Scientist: How does a nanobody grip a site that mixes greasy side chains with charged groups and exposed backbone? The first need nonpolar cover, while the others need polar partners to replace the water they lose. Our target is a DUF2199 domain-containing protein from Pseudomonadota.

The target sequence is MTELAICSSCGEQHSISDIELSFKRPDDFLLVPREEREQRTQANNDLCAIWGDDDASHRYFVRGLLPLSVEEWGESYSVGVWLEVSRPTFDRIRQLWSEPDQTQEPAFPATLANALPFHASTSGLAGNLHLTGPDTRPEFQLHPAAHTLFLEQEHGISAHRASEYSEYATG

The starting nanobody is QVQLQESGGGLVQAGGSLRLSCKASGIIFSLYLMTWYRQAPGKERELVALITTRGEASTVDSVKGRFTISRDNVQNTVYLEMNNLKPEDTAVYYCNARKRGGGGNYWGQGTQVTVSS

Structure prediction before any mutation:
């Protein structure tokens, strides 16, 4: 799979409604050499495991959304991200995957597993993963932190910032 | 008219302490996340500390254990208590207010902090 290319910034107006930035895999999945992936990983579009040498070193990831409100539009720009979770959380989410009442489940602890553009050190940021129904991906809410991504999620972003995310996704 | 006014900066020797204040007017203060940023000469402005509308405080790793952010919603003021100051903390410190959920984002004019060795 081809990784997203780094997009250069520009001063032109861009359509943000067509392309939301989305990561195909957790960043650490890409560190596994391609020839070793069949043995050391198991992944689909929504779930990922990276196998370690023992049970304590296995890692589990779930695909989710990081919604960022866009101030000018009254809508969200949702970044498709991967969230690292515990084994029990991973198993519970799989069990509930198609259940309509999954939205009653308390949020799960998780950590962000992707490095987002425009921010430093986003991998490892803690938050809560909320199940939103069987037809939508879970949503990730960052815990309060002195971090620019938390500020974006809590305050919202401009249409210009949303355009920058879209440009990064298409570059 | 929204105004954020920082105060409490100055010259202090290494190991010393300062308390910065940022008083807000023209906003419903309790609806705003308050942050402190700093900018050293020749460097980009960087986030230092954040406190949420619910009072949840956080600082960046480089100042953890030395700086404390707090807020007083009666006085419409956010504080940065800075202890064990180092020359590397020398910068202009800026207060920022961002309305939770969008709609307002305001900056103060800054206050200089200089830490002499």
């Amino acid at each position: 799979m081809t990784e997203l290319a780094i997009c250069s910034s520009c001063g032109e107006q861009h359509s943000i409604s067509d392309i939301e930035l989305s990561f195909k895999r957790p960043d650490d999945f890409l560190l596994v050499p391609r020839e070793e992936r069949e043995q050391r990983t198991q992944a689909n579009n929504d779930l990922c495991a990276i196998w370690g040498d023992d049970d304590a070193s296995h890692r589990y990831f779930v695909r989710g959304l990081l919604p960022l409100s866009v101030e000018e539009w009254g809508e969200s720009y949702s970044v498709g991200v991967w969230l690292e979770v515990s084994r029990p959380t991973f198993d519970r989410i799989r069990q509930l995957w198609s259940e309509p009442d999954q939205t009653q489940e308390p949020a799960f602890p998780a950590t962000l597993a992707n490095a987002l553009p425009f921010h430093a050190s986003t991998s490892g940021l803690a938050g809560n993963l909320h199940l939103t129904g069987p037809d939508t991906r879970p949503e990730f809410q960052l815990h309060p932190a002195a971090h620019t991504l938390f500020l974006e999620q809590e305050h919202g972003i401009s249409a210009h910032r949303a355009s920058e995310y879209s440009e990064y996704a298409t570059g | 008219q929204v105004q954020l006014q920082e105060s409490g900066g100055g010259l202090v020797q290494a190991g010393g302490s300062l308390r910065l204040s940022c008083k807000a007017s023209g906003i419903i203060f309790s609806l705003y996340l308050m942050t402190w940023y700093r900018q050293a000469p020749g460097k980009e402005r960087e986030l230092v500390a954040l406190i949420t509308t619910r009072g949840e405080a956080s600082t960046v790793d480089s100042v953890k254990g030395r700086f404390t952010i707090s807020r007083d919603n009666v006085q419409n003021t956010v504080y940065l208590e800075m202890n064990n100051l180092k020359p590397e903390d020398t910068a202009v410190y800026y207060c920022n207010a961002r309305k939770r959920g969008g709609g307002g984002n305001y900056w103060g004019q800054g206050t200089q902090v200089t830490v002499s060795s």

Colleague: The structures and outcomes here are all computed, with no measured affinities behind them. Numbering runs sequentially along each chain, without an antibody scheme. The site spans a target loop, Pro144 to His147, and a helical stretch carrying Phe150, Leu151, Glu154 and His155. The binder's CDR2 covers the loop and the nearby helix, CDR1 reaches Leu151 and Glu154, and CDR3 runs alongside Glu154 and His155.

Scientist: For the first trial, what's R100Y+G104H likely to do to binding?

Colleague: Likely diminish it greatly. In the starting design, the binder's Arg100 lies against the target's Glu154, and its Gly104 grazes His155. The variant has no reliable placement on the target. Removing a positive charge beside a carboxylate could hurt, as could enlarging a glycine, but this trial can't separate them.

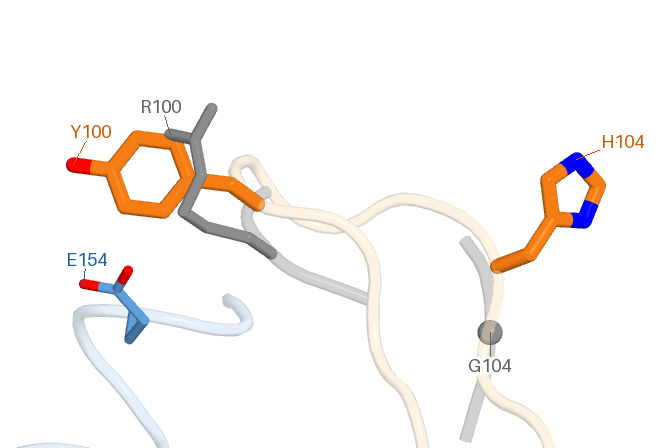
R100Y+G104H is shown near Glu154, with old side chains in gray, new ones in orange and target residues in blue. Here and below, any dashes link polar atoms that lie close in one sampled model; the text follows the consensus of the predictions, so the two can differ.

Scientist: Imagine a version that differs from the running best, still the starting design, only by K99R. How would its affinity compare?

Colleague: Much lower, by prediction. The binder's Lys99 hydrogen-bonds to the target's His155 through its backbone, and with arginine the complex becomes uncertain. Arginine keeps both the charge and the backbone groups, so the contacts don't explain the drop.

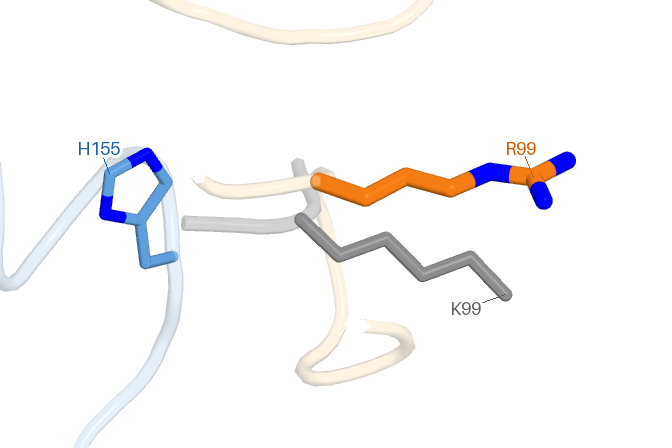
K99R is shown with the target's His155.

Scientist: Does T52R+G104N reduce the binder's affinity?

Colleague: Yes, predicted affinity falls sharply. Thr52, in the binder's CDR2, rests on the target's Pro144 and Phe150, and the variant has no dependable binding position. A long, charged arginine may suit those nonpolar rings poorly, though asparagine at the binder's position 104 could also be responsible.

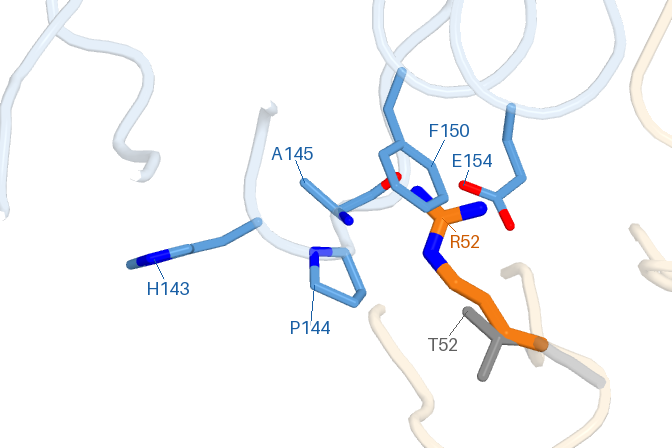
T52R is shown with the target's His143, Pro144, Ala145, Phe150 and Glu154, the variant overlaid on the earlier design's pose.

Scientist: What's T35I likely to do to binding?

Colleague: Likely very little. The binder's Thr35, in CDR1, touches the target's Leu151, and isoleucine does the same. It is a greasier partner for leucine, but brings no clear predicted gain here, so the starting design stays.

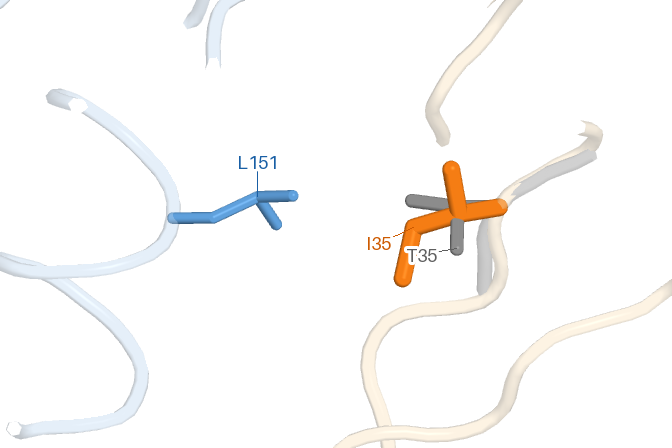
T35I is shown beside the target's Leu151.

Scientist: Suppose the only change is G101L. How would affinity compare?

Colleague: It is predicted to be far lower. The binder's Gly101 makes a backbone-to-backbone hydrogen bond with the target's Glu154, and the leucine variant can't be placed with confidence. Glycine allows backbone angles that other residues find costly, so leucine may disturb how this loop lies.

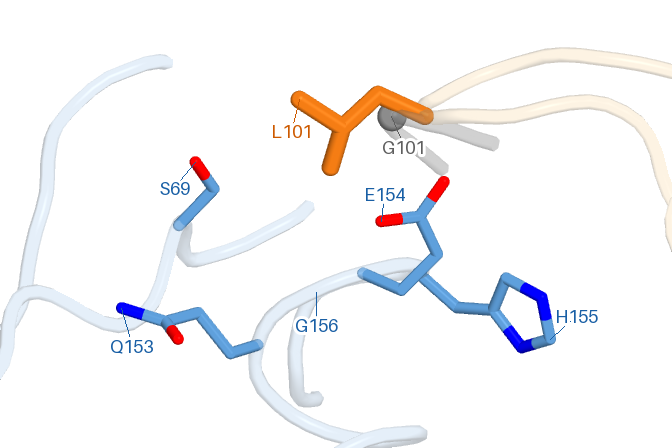
G101L is shown with the target's Ser69, Gln153, Glu154, His155 and Gly156.

Scientist: Does T59F+R100N weaken binding?

Colleague: Yes, the prediction is much weaker binding, with no trustworthy arrangement of the chains. The binder's Thr59 only brushes the target's Ala146, and phenylalanine adds considerable bulk there. Asparagine, meanwhile, lacks the reach and charge that Arg100 offers the target's Glu154. Either mutation might account for the loss.

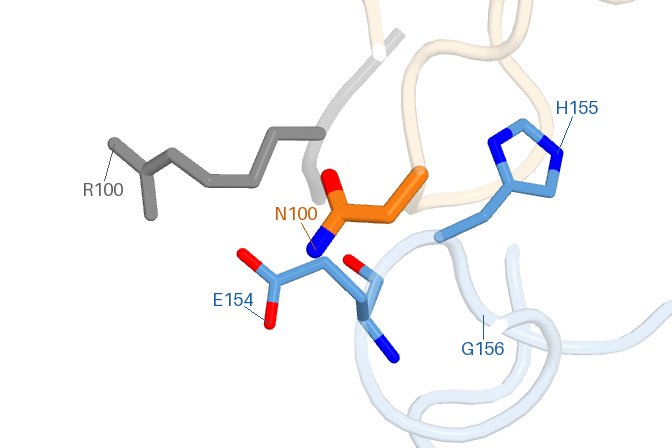
R100N is shown with the target's Glu154, His155 and Gly156, the variant overlaid on the earlier design's pose.

Scientist: What's G103Q likely to do?

Colleague: Likely weaken binding a great deal. The binder's Gly103 makes only glancing contact with the target's Glu71 and His155, yet glutamine leaves the docking unresolved. I would infer that this glycine matters more for the shape of CDR3 than for anything it touches.

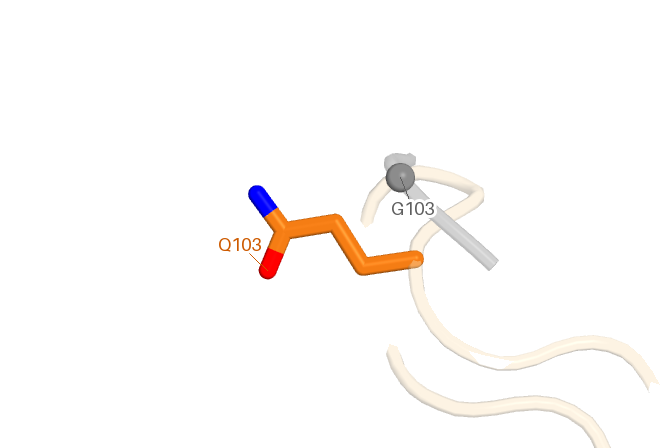
G103Q is shown, with no target residue near enough to draw.

Scientist: Imagine the running best with G101Y+G103S. How would its affinity compare?

Colleague: Far lower in the predictions, and no convincing complex emerges. The binder loses both the glycine bonded to the target's Glu154 and the one skimming Glu71 and His155. Together the new side chains may restrict the loop, though their shares are unknown.

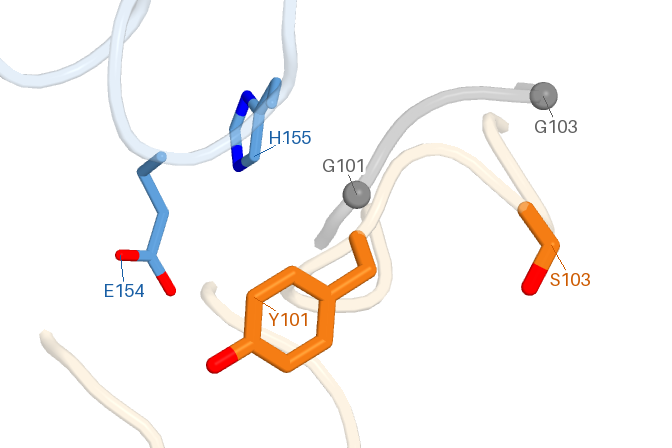
G101Y+G103S is shown with the target's Glu154 and His155.

Scientist: Does G103T alone reduce affinity?

Colleague: Yes, computed affinity drops steeply, and the binder's placement is again doubtful. Threonine is smaller than glutamine, but it branches next to the backbone. Both fare badly, which fits the idea that the binder needs glycine's freedom at position 103, despite its faint contact with the target.

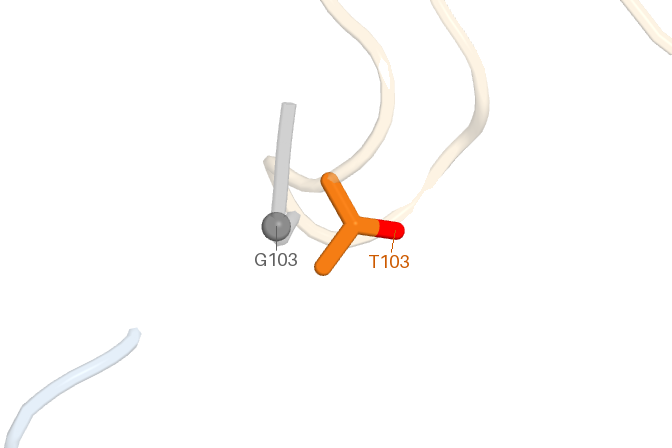
G103T is shown, with no target residue within drawing range.

Scientist: What's L50T likely to do to binding?

Colleague: Likely diminish it severely. Leu50, in the binder's CDR2, nestles against the target's Ala146, Phe150 and Leu151, spanning loop and helix. With threonine, no reliable bound arrangement appears. A shorter, more polar side chain probably covers that hydrophobic patch poorly.

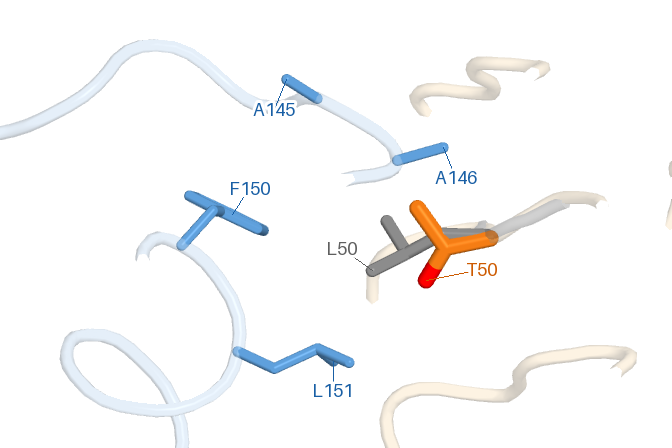
L50T is shown with the target's Ala145, Ala146, Phe150 and Leu151, the variant overlaid on the earlier design's pose.

Scientist: Picture a version differing only by E56Y. Where would its affinity stand?

Colleague: Well below the running best, by prediction. The binder's Glu56 leans on the target's Pro144. Aromatic rings often stack well against proline, but this variant has no settled position on the target. The contacts don't reveal why.

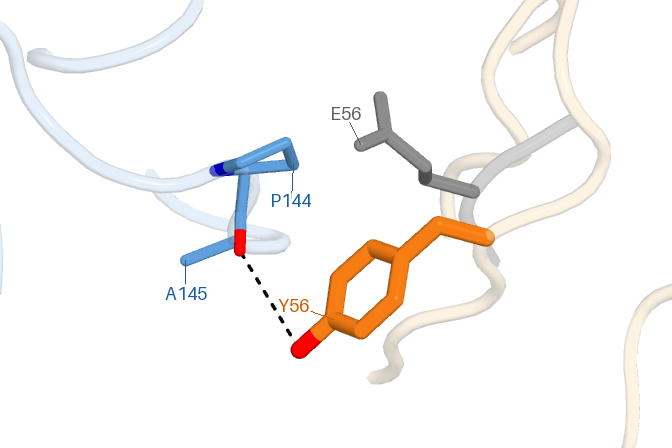
E56Y is shown with the target's Pro144 and Ala145.

Scientist: Does A57P+R98L reduce the binder's affinity?

Colleague: No, predicted affinity rises, and this becomes the running best. Leu98, in the binder's CDR3, touches the target's Leu151 and His155 just as arginine does, but without bringing a charge against a hydrophobic side chain. Position 57 has no lasting target contact as either alanine or proline, though proline may stiffen CDR2. The binder's Leu50 also gains contact with the target's Ala145. Both explanations are plausible, and the credit belongs to the pair.

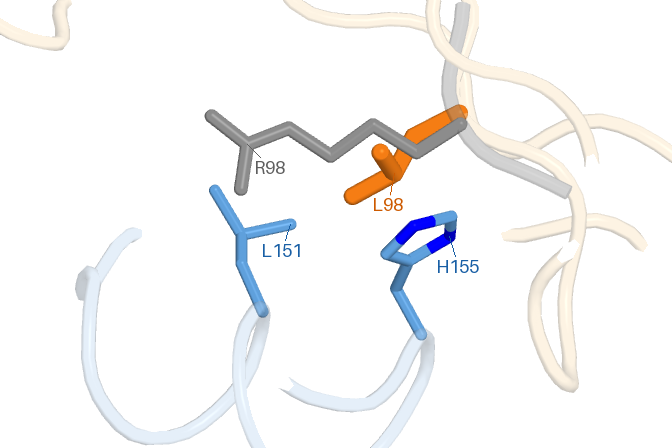
R98L is shown with the target's Leu151 and His155.

Scientist: On that background, what's G104H likely to do?

Colleague: Likely diminish binding. Histidine gives up the light contact that the binder's Gly104 has with the target's His155, although neighbouring Gly103 gains a backbone hydrogen bond to that residue. Elsewhere, the binder's Leu33 loses the target's Glu154, Thr52 loses Phe150, and Glu56 loses Pro144. That suggests a change in CDR3 can shift the whole binder, costing more than a new hydrogen bond repays.

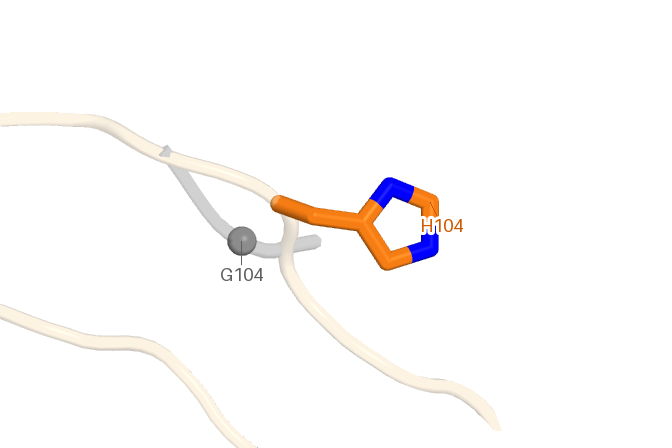
G104H is shown, with no target residue close enough to include.

Scientist: Imagine the running best with L50Y+R100Y. How would its affinity compare?

Colleague: It is expected to be far lower, with no credible docking. In the running best, the binder's Leu50 fits against the target's Ala145, Ala146, Phe150 and Leu151, where tyrosine may be too large. The binder's Arg100 now forms a salt bridge with Glu154, which tyrosine cannot make. Either change could be costly.

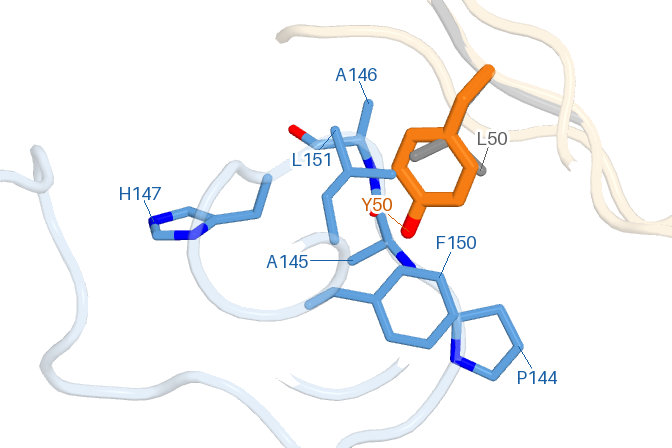
L50Y is shown with the target's Pro144, Ala145, Ala146, His147, Phe150 and Leu151, the variant overlaid on the earlier design's pose.

Scientist: Does T52I+L98P reduce affinity?

Colleague: Yes, modelled affinity falls a long way, and the bound position is uncertain. Isoleucine at the binder's position 52 looks reasonable for the target's Pro144 and Phe150, though it is larger than threonine. Proline at 98 shortens the side chain facing Leu151 and His155 and may kink the base of CDR3. I suspect the proline, but neither is tested alone.

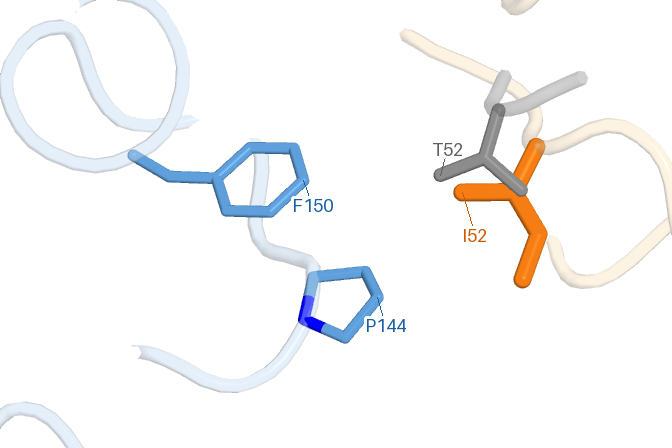
T52I is shown with the target's Pro144 and Phe150.

Scientist: What's T35I likely to do in the current running best?

Colleague: Likely enhance binding, so it is carried forward. In this background the binder's Thr35 scarcely reaches the target's Leu151, while isoleucine sits firmly against it. In the starting design threonine already makes that contact, which may explain why the same mutation is neutral there. Here the extra nonpolar bulk seems to have a gap to fill.

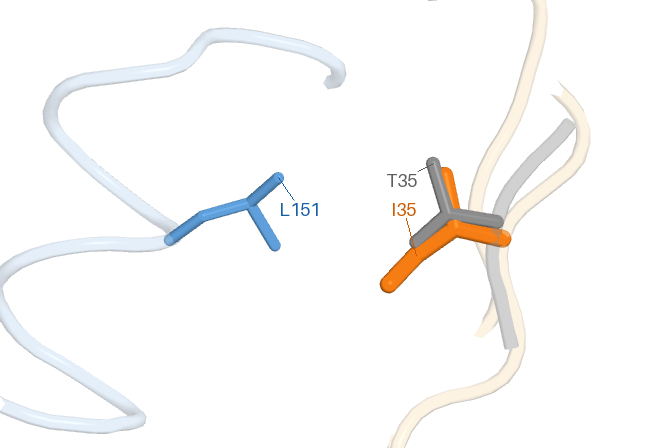
T35I is shown next to the target's Leu151.

Scientist: Suppose we add L31D+K99R to that design. How would affinity compare?

Colleague: Higher, by prediction, making this the running best. The binder's position 31, in CDR1, makes no consistent target contact as leucine or aspartate. Arg99 keeps the backbone hydrogen bond to the target's His155, and the binder's Leu33 loses a contact with Phe150. None of that explains the gain. K99R alone does badly in the starting design, so its effect may depend on Asp31 or on the other mutations now present.

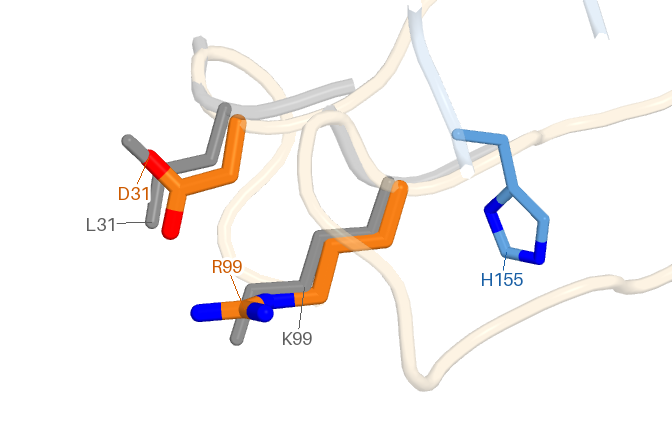
L31D+K99R is shown with the target's His155.

Scientist: Does G101Y+G102K reduce the binder's affinity?

Colleague: Yes, predicted affinity falls heavily. The binder's Tyr101 keeps the backbone bond to the target's Glu154, so that bond doesn't strictly require glycine. But Lys102 loses the backbone bond Gly102 makes with His155, and only skims that residue and the target's Gly74. The binder's Leu33 gains contact with Phe150 and Arg100 with Glu154, while Thr52 comes away from Phe150, Glu56 from Pro144, and Leu98 from Leu151. The pair appears to reseat the binder less favorably.

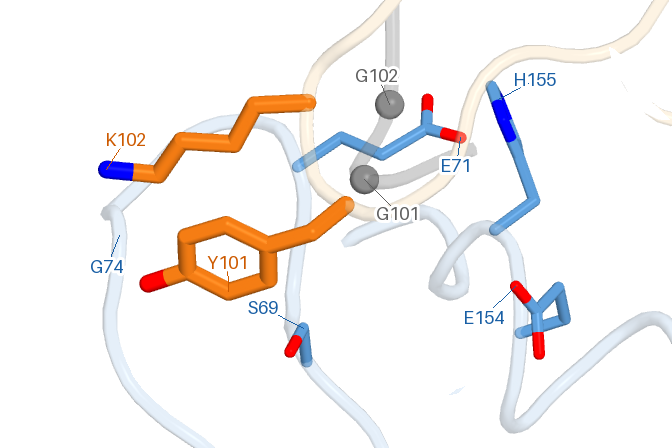
G101Y+G102K is shown with the target's Ser69, Glu71, Gly74, Glu154 and His155.

Scientist: Which design comes out best overall?

Colleague: The one carrying L31D+T35I+A57P+R98L+K99R. Its interface is modelled with confidence, and it is predicted to bind far better than the starting design.

Its sequence is QVQLQESGGGLVQAGGSLRLSCKASGIIFSDYLMIWYRQAPGKERELVALITTRGEPSTVDSVKGRFTISRDNVQNTVYLEMNNLKPEDTAVYYCNALRRGGGGNYWGQGTQVTVSS

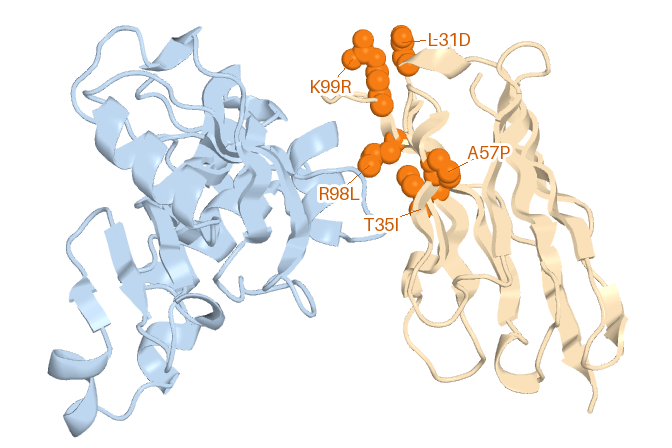
The whole final complex is shown with the target in pale blue, the binder in pale orange and the side chains that differ from the start as orange spheres.

Scientist: So what does this target want from a binder?

Colleague: The predictions favor close nonpolar cover of the target's Ala145, Ala146, Phe150 and Leu151. The binder's Leu50 spans that patch, Ile35 and Leu98 meet Leu151, and framework Leu47 rests on Ala146 and His147. Along the target's loop, they favor keeping compact Thr52 and Glu56 against Pro144, with Ser58 hydrogen-bonded to the backbone of Ala146.

At the polar end, the favored design sets the binder's Leu33 against the target's Glu154 and pairs Arg100 with its charge. The backbone of Gly101 bonds to Glu154, and those of Arg99 and Gly102 bond to His155. Pro57 with Leu98, and Asp31 with Arg99, are supported only as pairs.

The predictions argue against a short polar residue at the binder's position 50 and tyrosine at 56. They also caution against a large aromatic at 50, proline at 98 and losing the charge at 100, although those changes appear only in combinations. Most consistently, they favor leaving Gly101 through Gly104 intact, even where those residues hardly meet the target.